Scientist: The target is an arsenate reductase-like protein from Gammaproteobacteria, and the binder is an 81-residue minibinder.

Target sequence: MMTLFGIPQCDTVKKARAWLVDHGVDYLFHDYKKAGVPEDLLDRWLAEFGWETVINRRGTSWRRLPQAERDAMTTTLARAAALNNPSLIKRPILVSDDVTLVGFDPEQWQHALIQEAINQ

Starting design: SSRELLERLLADLAEDLARYIREGRESGDPAVYDRYAQDLIDFMDGAQDRLSDPDLEEMRAAMERAIARLERLKAEAEAAQ

In silico complex, binder last:
């Protein structure tokens, strides 16, 4: 079972959801803003990828943080910021039992679907 | 392409902003402008990785102007209360 994490209004999340439907993928959607960010999953993502990958540093939410906070950012501070404002988290994130994919990349996602089919 | 994506996002931004301004004036509640600004951010954030650096800079400038417009409208609505 796959779970797609994001914000439903996000343009890229809409594209990713359409891609999953077009490829016949059953998935659950987790809306960060409605349901919150699961703390243990956020901890796993930060540990696996680093805060620099998990946090959307190219986005407006990041740029609206005070410069001093951005300059002093650490994993601990990024965790707190993301829990307070889920819009800081890169989206979508696609999670299965075997893999976590941060960001929508159709080639990477197609490869992951092939690997899931082989492992069944 | 990066340029085609930017043009689509800017058109969407302009349409959403115009709608938010109309709705905000009808609402009479200054707090709605904060929600509109966040909705713009939520829509646009996530596409930045597919933009070239110059197109990203242009997107940032447009977003900053749109958010500043909503913040001014909030302040005007507060002053009118």

How does the binder sit?

Colleague: Every structure and outcome here is a computed prediction about the interface, not a measurement. The binder's second helix makes most of the contact, with D42 pairing with target K33, D45 hydrogen bonding to target T60 and S61, and D49 pairing with target R58 and K90. Its third helix runs past target R58, R63 and R64, while its first reaches target D11.

Scientist: What does F43->R + Q48->Y do, in the binder's second helix?

Colleague: The modelled interface improves greatly, and this becomes the working design. R43 keeps the backbone hydrogen bond to target D11 but rests against target Q9 instead. Y48, like the glutamine, lies on target R58 and G59 and has a backbone hydrogen bond with that arginine. The ring may cover this loop better, though neither change can be credited alone.

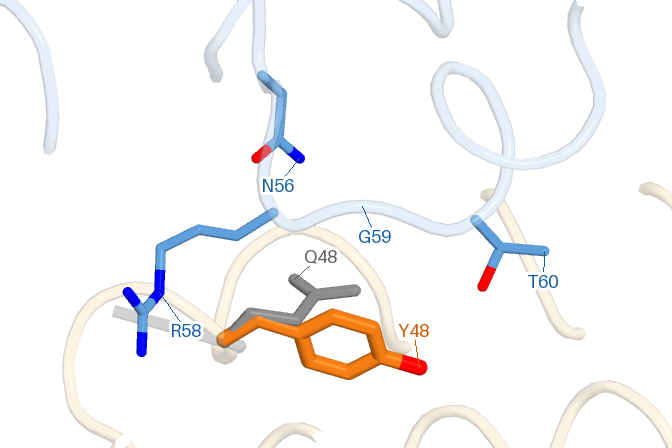
Q48->Y is shown with the old side chain gray, the new one orange, and target N56, R58, G59 and T60 blue. Here and below, any dashes link polar atoms that lie close in one sampled model; the text goes by what most predictions agree on, which may be fewer bonds.

Scientist: And D42->E + D49->L, on the same helix?

Colleague: That is computed to be strongly unfavorable. E42 keeps the salt bridge to target K33 but loses the hydrogen bond to target S87 and the contact with target Q9. L49 presses against target N56, R58 and K90, which the aspartate only grazed. The longer acid may fit poorly, and leucine may be ill suited to such polar neighbors.

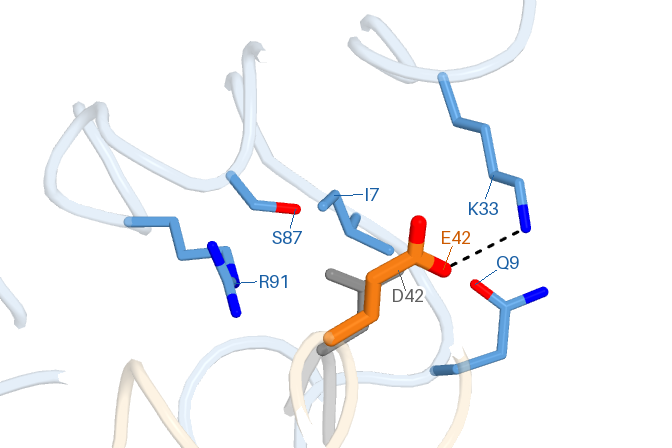
D42->E is shown with target I7, Q9, K33, S87 and R91.

Scientist: What about Y48->L + R50->K, near that helix's end?

Colleague: By the model, this variant is less likely to bind. L48 gives up the tyrosine's backbone hydrogen bond and close fit against target R58 and G59. K50 hydrogen bonds to the backbone of target F104, whereas the arginine had no steady partner. Lost loop coverage is a plausible cause.

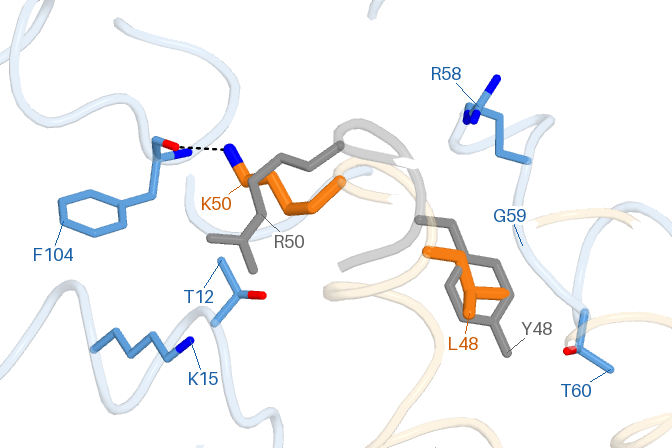
Y48->L + R50->K is shown with target T12, K15, R58, G59, T60 and F104.

Scientist: How does D39->Y fare, earlier in the second helix?

Colleague: The modelled interface is about as good as before, so D39 stays. Tyrosine leans on target Q9, which the aspartate hardly reached, while binder R43 leaves that residue to pair with target D11. This looks like an even trade.

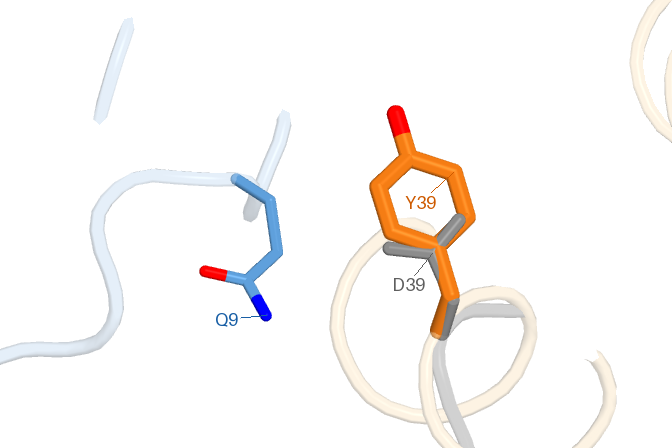
D39->Y is shown beside target Q9.

Scientist: What follows from A47->L + D49->I, also in that helix?

Colleague: The modelled interface deteriorates. Alanine skimmed target T12, and L47 now sits against target D11. I49, like the aspartate, is only loosely near target N56 and R58, and binder I41 loses its backbone hydrogen bond to target R91. Hydrophobic side chains probably offer these polar patches little.

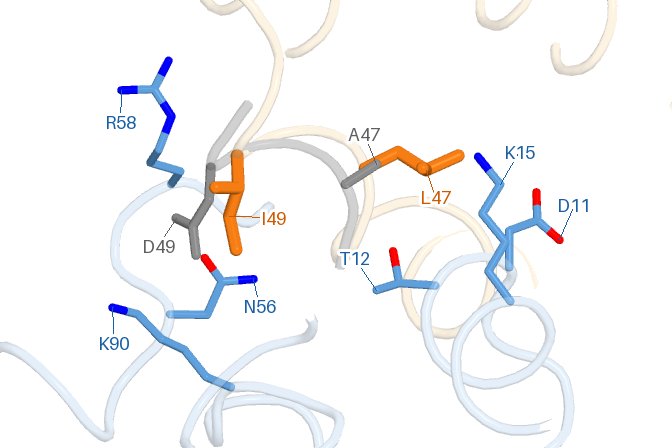
A47->L + D49->I is shown with target D11, T12, K15, N56, R58 and K90.

Scientist: And Y48->E + R60->W, spanning the second and third helices?

Colleague: Together they are computed to be roughly neutral, and the pair is not kept. E48 preserves the tyrosine's loop contacts and adds a hydrogen bond to target N56. W60 replaces a positive charge beside target R63 and also reaches target R58. Opposing effects could be hidden here.

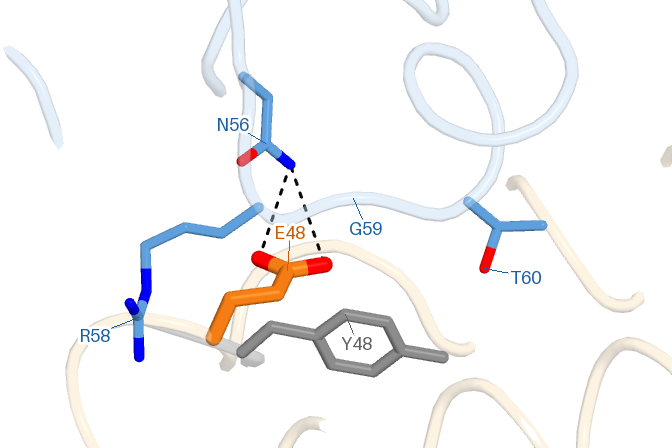
Y48->E is shown with target N56, R58, G59 and T60.

Scientist: What about R60->W alone?

Colleague: It is computed to be favorable and joins the working design. Arginine lay against target R63, like charge to like charge. Tryptophan presumably relieves that repulsion while lying on target R58 and R63 and hydrogen bonding to the former's backbone. Binder D49 also gains a salt bridge to target K90. By inference, Y48->E cancels this benefit in the previous variant.

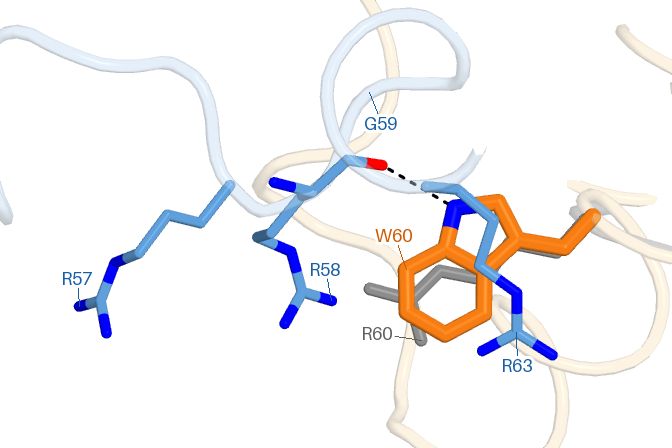
R60->W is shown with target R57, R58, G59 and R63.

Scientist: What does Q38->E + D45->Q do, back in the second helix?

Colleague: Binding becomes less likely, by the model. E38 trades a hydrogen bond to target S87 for a salt bridge to target K33. Q45 only touches target G59, losing the aspartate's hydrogen bonds with target N56, T60 and S61. A carboxylate suits backbone amides and hydroxyls, so I suspect that loss, although the changes are not separated.

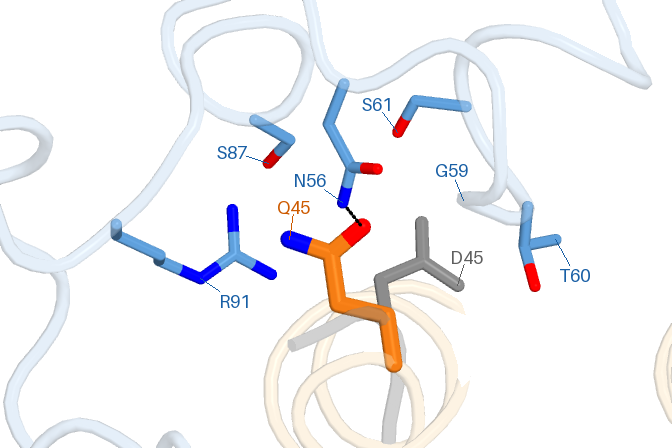
D45->Q is shown with target N56, G59, T60, S61, S87 and R91.

Scientist: How about R43->K + A47->E, a helical turn apart?

Colleague: This variant is about equally likely to bind, by the model, and is set aside. K43 shifts from target Q9 to a salt bridge with target D11. E47 reaches beyond the alanine to bond with target T12 and K15, but approaches the negative target D11. That repulsion, and binder D49 losing target K90, may offset the gains.

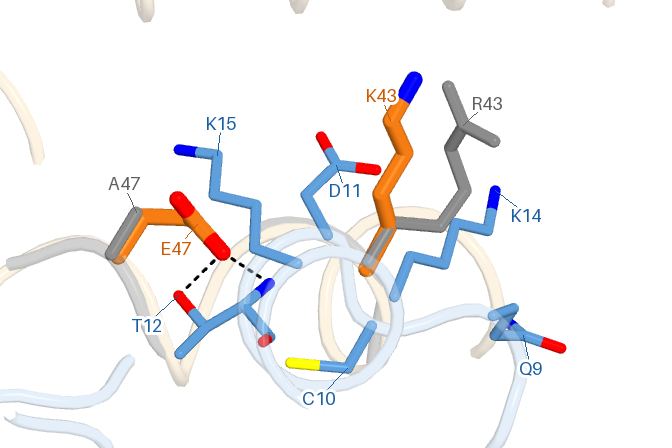
R43->K + A47->E is shown with target Q9, D11, T12 and K15.

Scientist: And R43->M?

Colleague: The computed effect is negligible, so R43 remains. Methionine keeps both the contact with target Q9 and the backbone hydrogen bond to target D11. This suggests that the position does not need a positive charge.

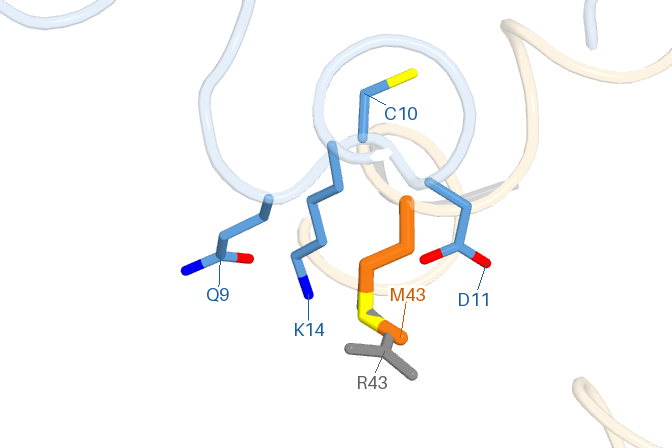
R43->M is shown with target Q9, C10, D11 and K14.

Scientist: What happens with D45->E + W60->D?

Colleague: The modelled interface improves, and both changes enter the working design. E45 still hydrogen bonds to the backbone of target T60 and S61, and now forms a salt bridge with target R91. D60 gives up the tryptophan's contacts with target R58 but pairs with target R63. Binder Y48 also gains a hydrogen bond to target T60, and binder D49 a salt bridge to target R58. Better charge matching is the likely reason, with each change's share unknown.

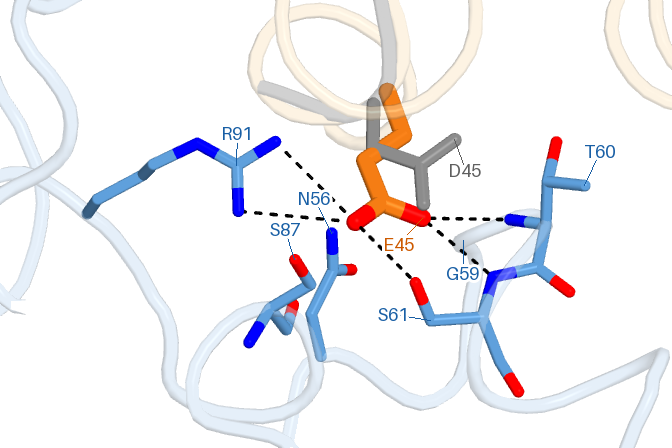
D45->E is shown with target N56, G59, T60, S61, S87 and R91.

Scientist: What about D42->N, in the second helix?

Colleague: The model makes this variant far less likely to bind. Asparagine keeps the hydrogen bonds with target S87 and R91, but loses the salt bridge to target K33 and the contact with target I7. Its size is nearly unchanged, which points to charge. The earlier glutamate variant hints that length matters too.

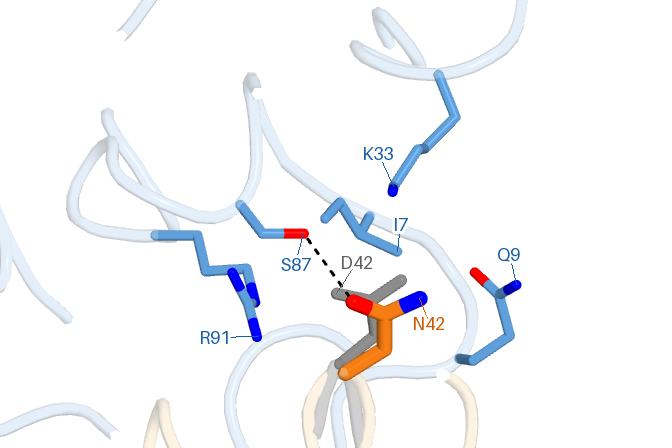
D42->N is shown with target I7, Q9, K33, S87 and R91.

Scientist: And R43->V + D60->Y?

Colleague: The modelled interface deteriorates sharply. V43 still meets target Q9 but loses the backbone hydrogen bond to target D11, perhaps because branched valine sits poorly in a helix. Y60 exchanges the salt bridge to target R63 for contacts like the tryptophan's. Since those were useful earlier, a ring at this position may not be the whole explanation.

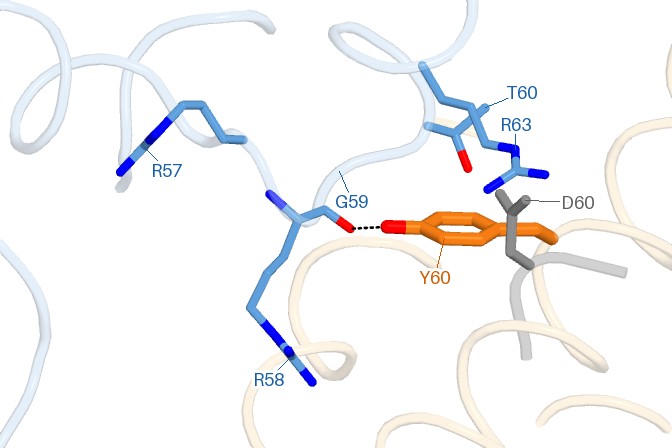
D60->Y is shown with target R57, R58, G59, T60 and R63.

Scientist: What does S52->M do, in the loop after the binder's second helix?

Colleague: It is computed to be unfavorable. Serine and methionine both merely brush target R58, and binder R50 gains a hydrogen bond to target T12. The contacts do not explain the decline.

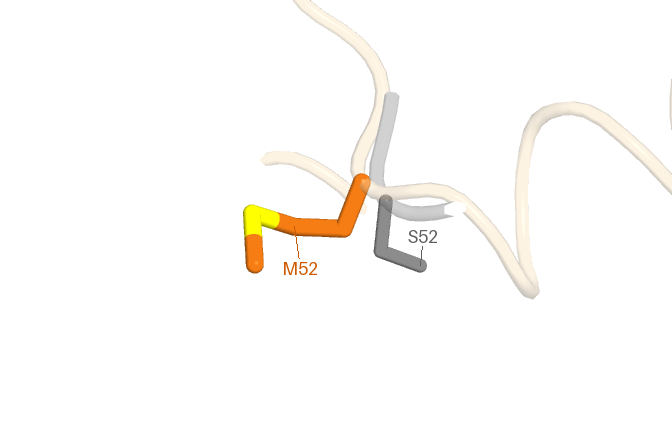
S52->M is shown, with no target residue near enough to draw.

Scientist: How about R50->M + L51->E, where that loop begins?

Colleague: Binding is much less likely, by the model. In the working design, R50 sits near the like-charged target K15, and L51 has a backbone hydrogen bond with target R58. The variant cannot be placed reliably on the target, so its contacts, and the cause, remain uncertain.

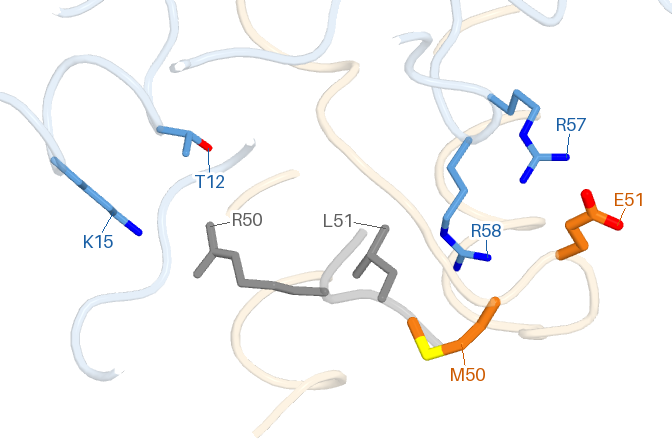
R50->M + L51->E is overlaid on the earlier design's pose, with target T12, K15, R57 and R58.

Scientist: And A47->E by itself?

Colleague: The modelled interface holds about level, so A47 stays. Glutamate again hydrogen bonds to target T12, which alanine scarcely reached, and pairs with target K15. Binder D49 again loses its salt bridge to target K90, which may balance the gain.

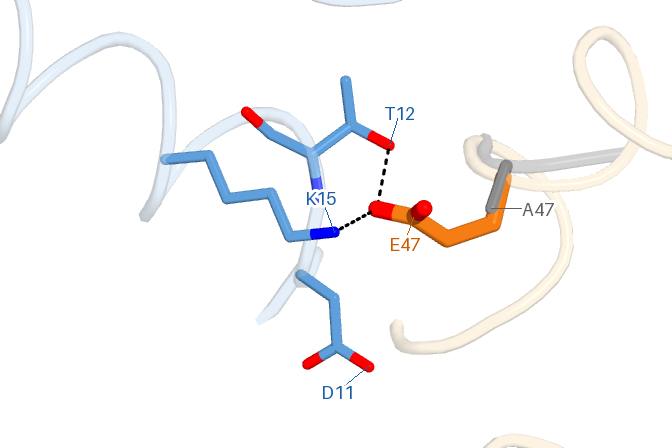
A47->E is shown with target D11, T12 and K15.

Scientist: Which design comes out best overall?

Colleague: The one carrying F43->R + D45->E + Q48->Y + R60->D relative to the start. By the model it is far more likely to bind than the starting design, and its interface is predicted with confidence.

Final design: SSRELLERLLADLAEDLARYIREGRESGDPAVYDRYAQDLIDRMEGAYDRLSDPDLEEMDAAMERAIARLERLKAEAEAAQ

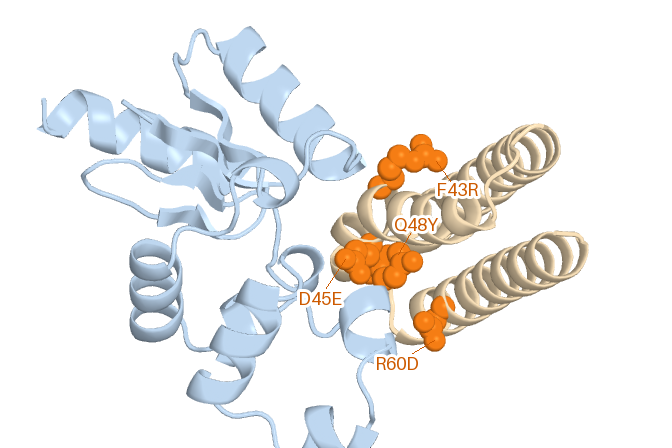
The final complex is shown with the target pale blue, the binder pale orange, and side chains that differ from the start as orange spheres.

Scientist: So what does this target want from a binder?

Colleague: The predictions favor well-placed acids facing its basic residues. Binder position 42 prefers aspartate, which engages both target K33 and S87. Position 45 suits an acid that bonds to the backbone of target T60 and S61, with glutamate also pairing with target R91. Aspartate at 49 complements target R58 and K90. At binder position 60, facing target R63, tryptophan is preferred to arginine, and aspartate does better still when accompanied by E45.

They also favor tyrosine at binder position 48, over target R58 and G59, and a long side chain at 43, such as arginine or methionine, that preserves the backbone bond to target D11. Extra contacts from binder positions 39 and 47 bring no net predicted gain.

The clearest thing to avoid is neutralizing binder D42, and methionine at 52 is also disfavored on its own. Glutamate at 42, valine at 43, glutamine at 45, leucine at 47 or 48, hydrophobic residues at 49, and the replacements at 50 and 51 all deserve caution, though that evidence comes only from paired changes.